# Tuning an antibody Fv against a YozE SAM-like domain

The target is a YozE SAM-like domain-containing protein from Eubacterium.

Target sequence: MGEKVLFKEWLCARYSGDASYFGDLAKDVAEDKGFPDDGSADDFISYIESQGASEEALKVMSDAYALFMKGDN

Starting Fv, with VH and VL each numbered sequentially: VH: QVQLVQSGAEVKKPGASVKVSCKGSGYTFDGHYIHWVRQAPGQRLEWIGEILPGYSTTKYNQKFKGRVTLTVDISASTAYMELSSLRSEDTAVYYCARNMFIRSSVLSIWGQGTLVTVSS VL: DVVMTQSPLSLPVTPGEPASISCRSSQSLVNKYGNSFLNWYLQKPGQSPQLLIYGVSNRASGVPDRFSGSGSGTDFTLKISRVEAEDVGVYYCMQNLESPLTFGQGTKVEIK

Modelled complex:
């Protein structure tokens, strides 16, 4: 009996209104119907790389996932 | 909301230069590419180049190499395109556009365009 | 440079009828992951271009579902299932696999 918070849900709920790199990422992820519902950091990074993400966007995704895994935000 | 607002129309003589500004608002300016695209009367859209403001990293269409310079002023959230040695065939509407964050070459937000007229 | 070729270049339509626009590239637009890098823009009279479709078939935010894209490799199609008066303008395909980014000639859609 527990709730699992998925990275996509966490990111979009916490950052979609934020004026930051995580906010920019969250807005795009929320509107991307092809974005994986669940996965590892590598799954999400590989997805946006396959869609033409810049090195900078890949870094931001990696940082966001690291923060999610720490639970400190 | 995300917006790109460009400077006003310009009339120039051949051989002169023009500098068009593009001010971004409503997003993290230094994290998105600004692309520049032009459209001469009755012609297709033509990509000029791109700049990533945070790194001032540029890429240019080789057609314009040596005549175009892309720059930014991050504190003003403004990108600039300067085109030198103007000719009559440079008469066009010049657009700036911003990419989707996770898709660096998908031009999702466009400025209103700046008409540059080059005439004797 | 990748050459993008559209047909037809002019497309008069009656409101309510379908429309179809073809776009062909001079080389494959498929990246190493198997995704095609083809986009569609609409330029309404007196306006800037606006993104309609990215990645062949993904509608941009706010784009009505009467717009659909399909194709792969070098052959792509934009369809409007029922043209409305607000859909008039010039439609451009654009490839974003390779630099320089290149556009088709445009297809002018107008009410006849």
């Amino acid at each position: 009996m527990g709730e699992k918070v998925l990275f996509k849900e966490w990111l979009c709920a916490r950052y979609s209104g934020d004026a930051s790199y995580f906010g920019d990422l969250a807005k795009d992820v929320a509107e991307d119907k092809g974005f994986p519902d669940d996965g590892s950091a590598d799954d999400f990074i590989s997805y946006i790389e396959s869609q033409g993400a810049s090195e900078e966007a890949l870094k931001v995704m990696s940082d966001a996932y690291a923060l999610f895994m720490k639970g400190d935000n | 909301q995300v917006q790109l607002v460009q400077s006003g129309a310009e009339v120039k003589k051949p051989g002169a230069s023009v500098k068009v500004s593009c001010k971004g608002s409503g997003y993290t300016f230094d994290g998105h590419y600004i692309h520049w695209v032009r459209q001469a009367p009755g012609q297709r859209l033509e990509w000029i180049g791109e700049i990533l403001p945070g790194y001032s990293t540029t890429k240019y269409n080789q057609k314009f190499k040596g005549r175009v310079t892309l720059t930014v002023d991050i504190s003003a959230s403004t990108a600039y395109m300067e085109l030198s040695s103007l000719r009559s065939e440079d008469t066009a509407v010049y657009y700036c556009a911003r990419n989707m964050f996770i898709r660096s070459s998908v031009l999702s937000i466009w400025g209103q365009g700046t008409l540059v007229t080059v005439s004797s | 440079d990748v050459v993008m070729t559209q047909s037809p270049l002019s497309l008069p339509v009656t409101p309510g009828e379908p429309a179809s626009i073809s776009c062909r590239s001079s080389q494959s637009l498929v990246n190493k992951y198997g995704n095609s890098f083809l986009n569609w823009y609409l330029q309404k009279p007196g306006q800037s271009p606006q993104l309609l479709i990215y990645g062949v078939s993904n509608r941009a935010s706010g784009v009505p579902d009467r717009f659909s894209g399909s194709g792969s490799g070098t052959d792509f199609t934009l369809k409007i299932s029922r043209v409305e008066a607000e859909d008039v303008g010039v439609y451009y395909c654009m490839q974003n696999l390779e630099s320089p980014l290149t556009f088709g000639q445009g297809t002018k859609v107008e009410i006849k």

All structures and changes in binding described here are computed predictions, not measurements.

## The CDR1 loops and CDR-H3

The first mutant is VL N31Y, in CDR-L1, where the asparagine hydrogen-bonds to the backbone of target S50. Here's my read on N31Y: probably a loss in predicted affinity. The tyrosine rests against S50 without that bond. Nearby, VL K32 gains a salt bridge to target E49, but VL Y33 loses its hold on the same glutamate, suggesting that the larger ring unsettles the loop.

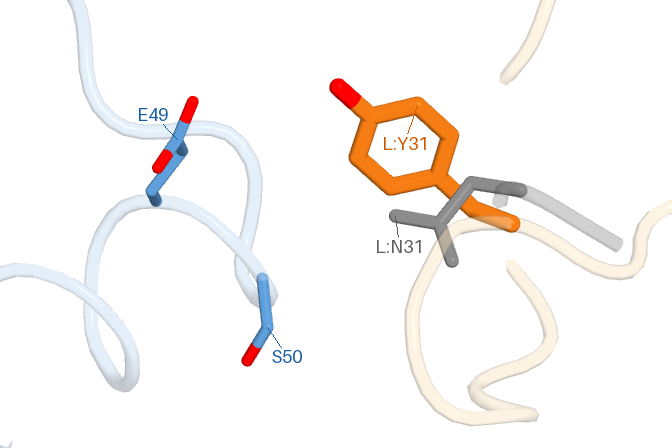
VL N31Y beside target E49 and S50, with the old side chain in gray, the new one in orange and target residues in blue. Throughout, dashed lines are the polar contacts of just the one model drawn; the text follows the consensus of the predictions, so the two can differ.

VH Y33P replaces a CDR-H1 tyrosine that only grazes target S54 and E56. When you put it into the binder, predicted affinity falls. The proline makes no lasting contact, and the backbone hydrogen bond between VH I102 and target A53 disappears. Despite some new contacts with target Y21 and D24, proline's rigid backbone or the missing ring may shift how the loops sit.

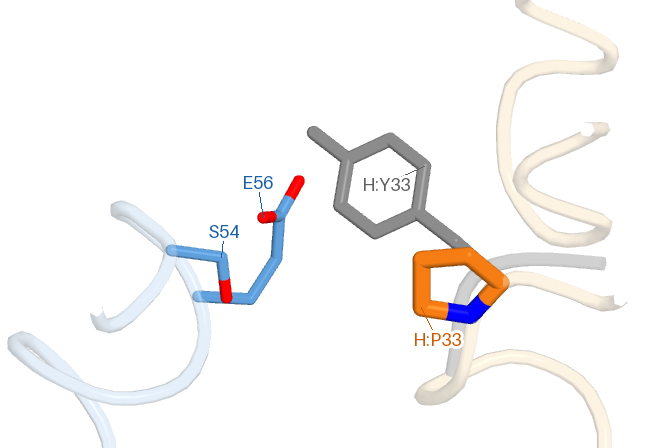
VH Y33P with target S54 and E56.

In CDR-H3, VH R103V removes an arginine that forms a salt bridge with target D32 and both hydrogen-bonds to and lies against target Q51. Introduced into the parent sequence, meaning the best design so far, it produces a large loss in predicted binding. The complex cannot be modelled reliably, so the new contacts are unknown, but a short, uncharged valine cannot reproduce those polar interactions.

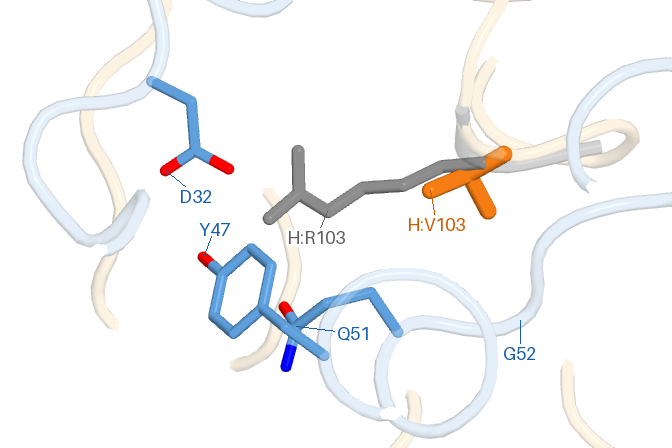
VH R103V with target D32, Y47, Q51 and G52.

VL Y33L changes the CDR-L1 tyrosine that lies across target E49 and S50 and hydrogen-bonds to E49. My read on Y33L: probably a large loss in predicted affinity. No dependable binding arrangement emerges here either. A branched leucine may be a poor stand-in for a flat ring, though there are no contacts to confirm it.

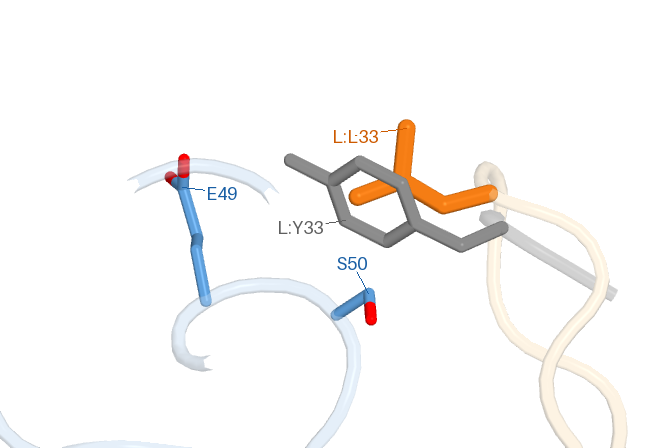
VL Y33L with target E49 and S50.

VL Y33V swaps the same tyrosine for a smaller side chain. With valine in the binder, expected affinity falls. It only brushes target S50, and VL F37 loses contact with target G52. Both aliphatic substitutions point to a need for the ring's broad surface, although the contacts don't explain why leucine fares worse than valine.

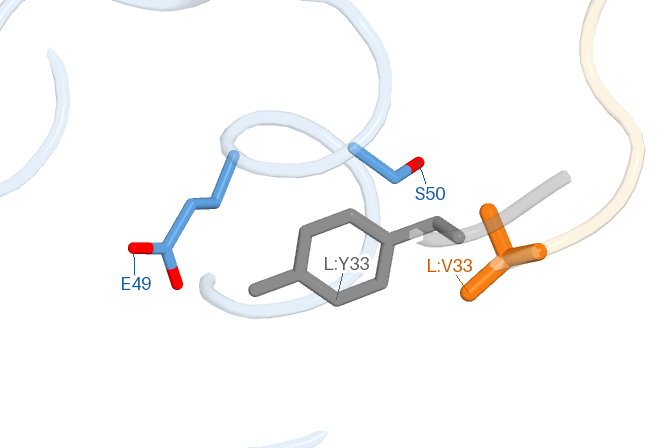
VL Y33V with target E49 and S50.

## CDR-H2 and target E56

VH L52D puts an aspartate where a leucine leans on target E56. Introduced into the parent sequence, it produces a gain in predicted binding and is carried forward. The new carboxylate sits close to that of E56, which would ordinarily mean repulsion, so the contacts don't explain the gain. An effect on loop shape or solvation is possible, but that is a guess.

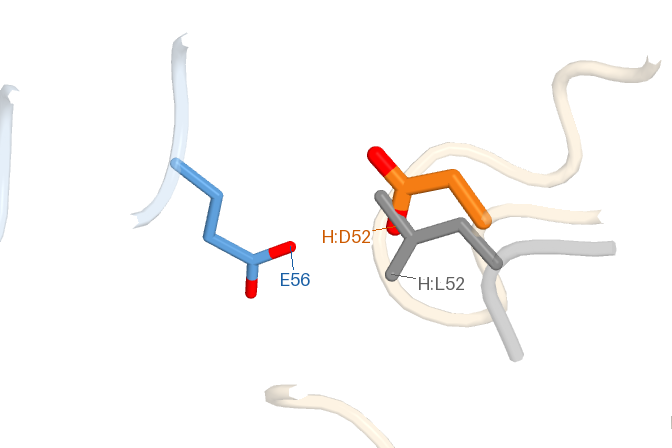
VH L52D with target E56.

VH Y55L changes another residue that rests on target E56. Here's my read: probably no real difference in predicted affinity, so the parent sequence keeps its tyrosine. Leucine hardly reaches the glutamate, which suggests that this piece of packing contributes little.

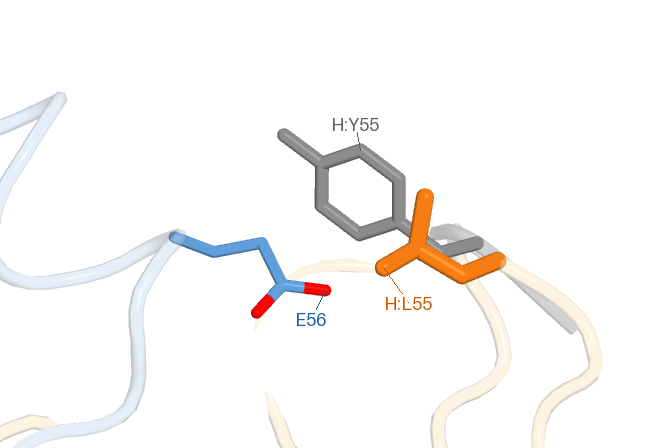
VH Y55L with target E56.

## CDR-H3 and neighboring CDR-L1

VH F101R replaces a phenylalanine nestled among target D24, L25, A57 and V60, with its backbone hydrogen-bonded to target D28. When you put arginine here, predicted affinity falls. The backbone bond and much of the packing survive, but the A57 contact goes, and VH Y55 comes away from target E56. Arginine lies against both aspartates without forming a salt bridge, so it probably brings an uncompensated charge into a partly hydrophobic site.

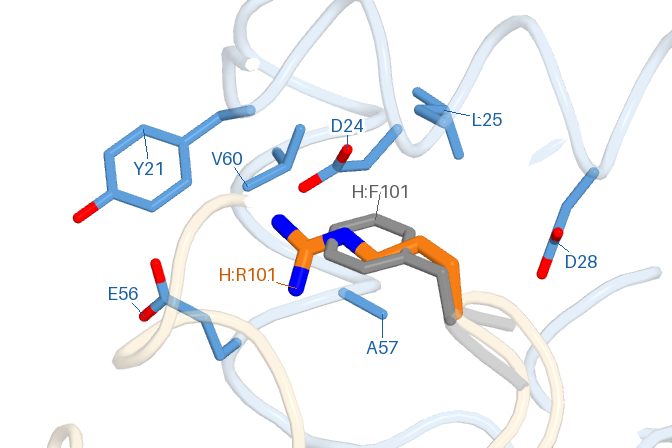
VH F101R with target Y21, D24, L25, D28, E56, A57 and V60.

VH F101W offers the same patch a larger aromatic ring in place of the phenylalanine. In the parent sequence, it produces a loss in computed binding. Tryptophan keeps the old partners and adds packing against target D28, while neighboring VH I102 stops packing there. The site seems sized for phenylalanine, with extra bulk coming at a neighbor's expense.

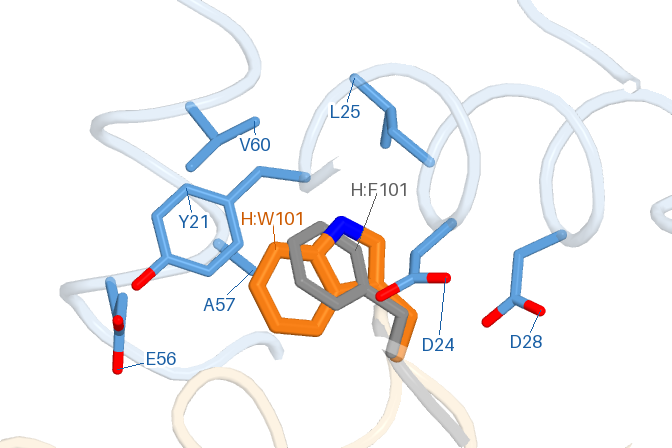
VH F101W with target Y21, D24, L25, D28, E56, A57 and V60.

VH R103K exchanges one positive side chain for another. In the current parent sequence, the arginine pairs with target D32, hydrogen-bonds to target Y47 and Q51, and lies against Q51. My read on R103K: probably a loss in predicted affinity. Lysine retains the salt bridge and hydrogen bonds but gives up the packing on Q51. Charge alone appears insufficient, and arginine's flat guanidinium group may supply a fit that lysine's small tip lacks.

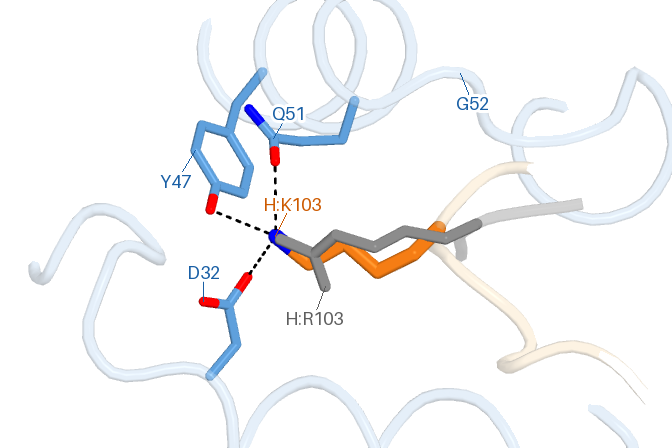
VH R103K with target D32, Y47, Q51 and G52.

VH R103T puts a short polar residue in place of that arginine, opposite target D32, Y47 and Q51. When it goes into the binder, predicted affinity falls sharply. Threonine still touches Q51, but the salt bridge and both hydrogen-bond partners are lost to it. New contacts from VH I102 and S104 do not make up the difference. Taken with valine and lysine, this suggests that reach and positive charge matter most here, with arginine's shape adding more.

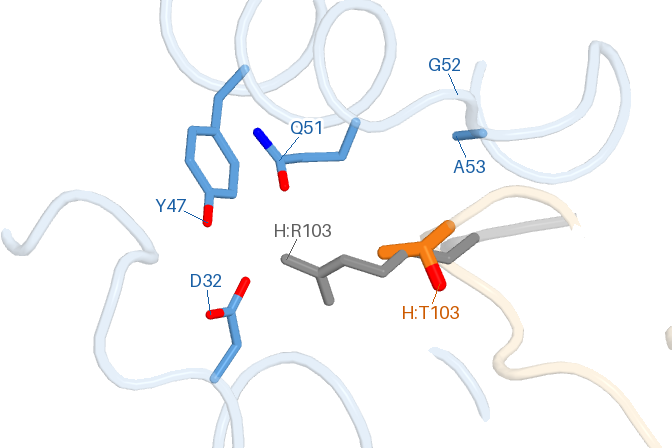
VH R103T with target D32, Y47, Q51, G52 and A53.

VL Y33F removes only the hydroxyl from the CDR-L1 tyrosine, which in this parent's model rests on target E49 and S50 without a hydrogen bond. The substitution produces no net change in predicted binding, and tyrosine stays. Phenylalanine covers the same residues. Set beside leucine and valine, it implies that the aromatic ring is the useful part and the hydroxyl is optional.

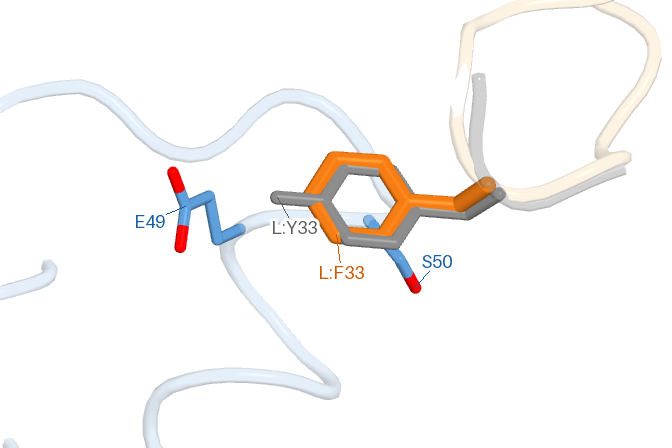
VL Y33F with target E49 and S50.

VH M100Q alters a CDR-H3 methionine in only glancing contact with target D28. Here's my read on M100Q: probably a gain in predicted affinity, and it joins VH L52D in the parent sequence. Glutamine touches D28 just as lightly, so the contacts offer no explanation. A polar amide may simply be more at home beside an acidic surface.

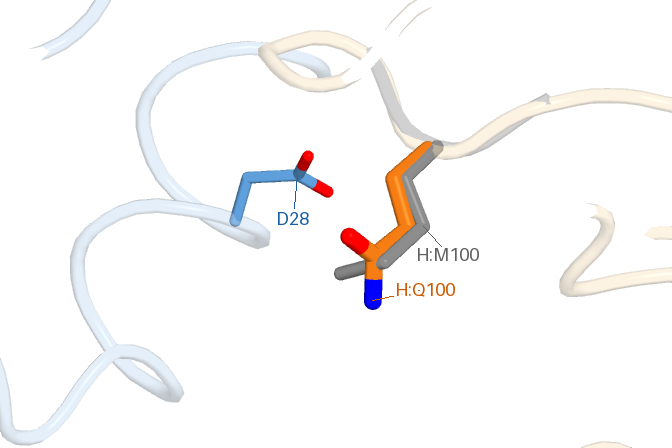
VH M100Q with target D28.

## CDR-H2 and CDR-H1

VH Y55D replaces the CDR-H2 tyrosine lying against target E56. When you put aspartate here, expected affinity falls. Its negative charge ends up near the glutamate's. Since leucine gives up most of the packing at no apparent cost, repulsion is the likelier cause. The same pairing accompanies a gain at VH 52, though, so nearby charges alone are an unreliable guide.

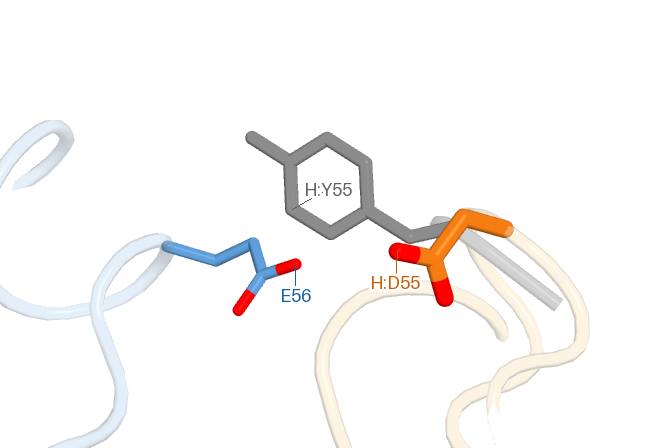
VH Y55D with target E56.

VH G31F adds a large side chain to a CDR-H1 glycine that scarcely meets target Y21. Introduced into the parent sequence, it produces a loss in predicted binding. The ring reaches target Y21, E56 and V60, but VH T28 trades its hydrogen bond to the backbone of target S20 for simple packing. The loop may need glycine's small size or flexibility more than it needs additional contact.

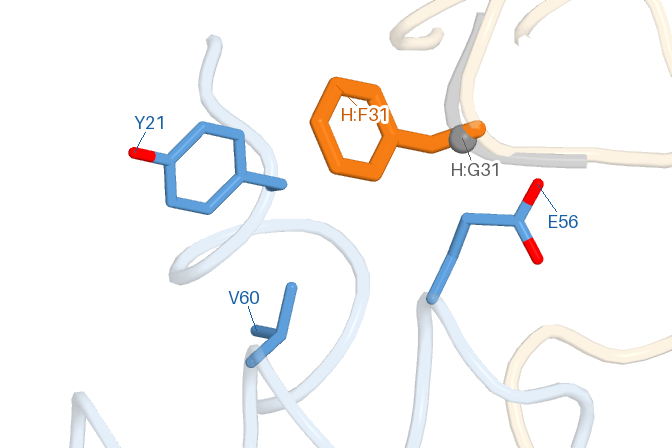
VH G31F with target Y21, E56 and V60.

Next door, VH H32R replaces a histidine that sits against target D24. My read on H32R: probably a large loss in predicted affinity. Arginine keeps that contact and forms salt bridges with target D24 and D28, so the contacts don't account for the result. Perhaps stripping water from these charges, or fitting a long side chain beside CDR-H3, costs more than the bridges return.

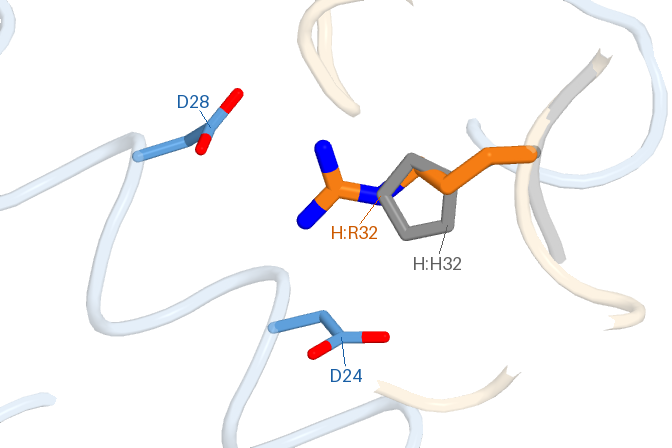
VH H32R with target D24 and D28.

## CDR-H3 and CDR-L2 around target D28 to D32

VH I102Y changes an isoleucine that touches target D28 and I48 while its backbone hydrogen-bonds to target D28 and A53. When you put tyrosine into the binder, predicted affinity rises, and the substitution is carried forward. The new residue keeps the backbone bond to A53 and spreads across target L25, D28, V29, D32, I48 and A53. It also hydrogen-bonds to D32 and to the backbone of D28. Tyrosine probably suits this mixed site because its ring fills hydrophobic space while its hydroxyl can find polar partners.

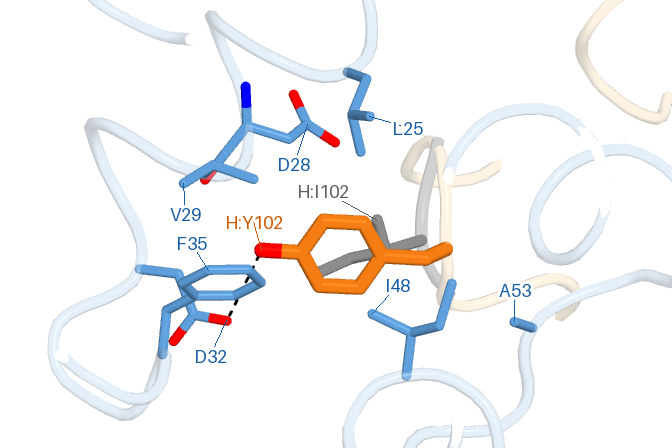
VH I102Y with target L25, D28, V29, D32, F35, I48 and A53.

VL S61R lengthens a CDR-L2 serine that just skims target E31. Introduced into the parent sequence, it produces no net change in predicted binding, so serine stays. Arginine lies along E31 and forms a salt bridge with it. At the edge of an interface, such a pair may do little more than offset the lost hydration and side-chain freedom.

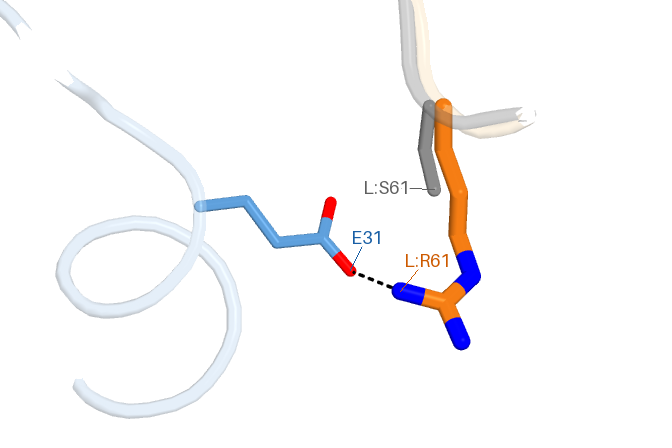
VL S61R with target E31.

## What this target wants from a binder

The best design overall carries VH L52D/M100Q/I102Y with an unchanged VL. It is predicted to bind far better than the starting Fv, and its interface is modelled with confidence.

Final Fv: VH: QVQLVQSGAEVKKPGASVKVSCKGSGYTFDGHYIHWVRQAPGQRLEWIGEIDPGYSTTKYNQKFKGRVTLTVDISASTAYMELSSLRSEDTAVYYCARNQFYRSSVLSIWGQGTLVTVSS VL: DVVMTQSPLSLPVTPGEPASISCRSSQSLVNKYGNSFLNWYLQKPGQSPQLLIYGVSNRASGVPDRFSGSGSGTDFTLKISRVEAEDVGVYYCMQNLESPLTFGQGTKVEIK

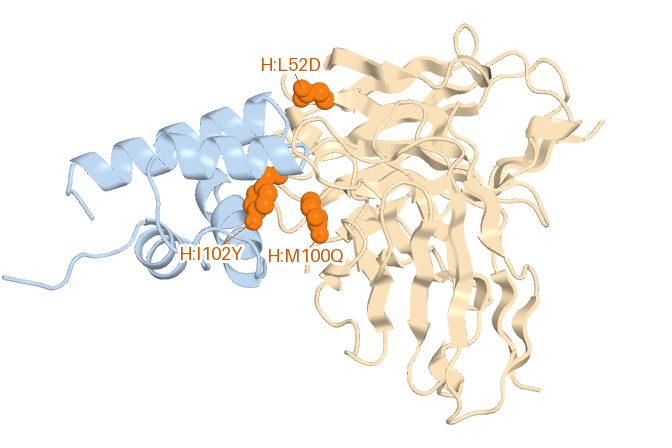
The whole final complex, with the target in pale blue, the binder in pale orange and the side chains of VH L52D/M100Q/I102Y as orange spheres.

The predictions favor an interface built around CDR-H3. They prefer phenylalanine at VH 101, against target L25, A57 and V60, and tyrosine at VH 102, where it can cover target V29 and I48 and hydrogen-bond to target D32. At VH 103 they prefer arginine, which combines a salt bridge to D32 with bonding and packing at target Q51. Backbone hydrogen bonds from this loop to target D28, G52 and A53 complete the arrangement.

On the flanks, the models favor an aromatic ring at VL 33, either tyrosine or phenylalanine, over target E49 and S50, along with the hydrogen-bonding asparagine at VL 31. In CDR-H1, VH T28 and D30 hold the region around target Y21, and the original VH G31, H32 and Y33 each beat the alternative tried. Aspartate at VH 52 and glutamine at VH 100 are preferred to the hydrophobic residues they replace, for reasons the contacts leave open.

The predictions argue against shortening VH 103, adding bulk or charge at VH 101, making VL 33 aliphatic or placing an acid at VH 55. They also give no support to adding arginine simply because the target surface is acidic: its new salt bridges come with no benefit at VL 61 and a large predicted loss at VH 32. What they favor is a side chain whose shape and polarity fit its own site while leaving the neighboring contacts intact.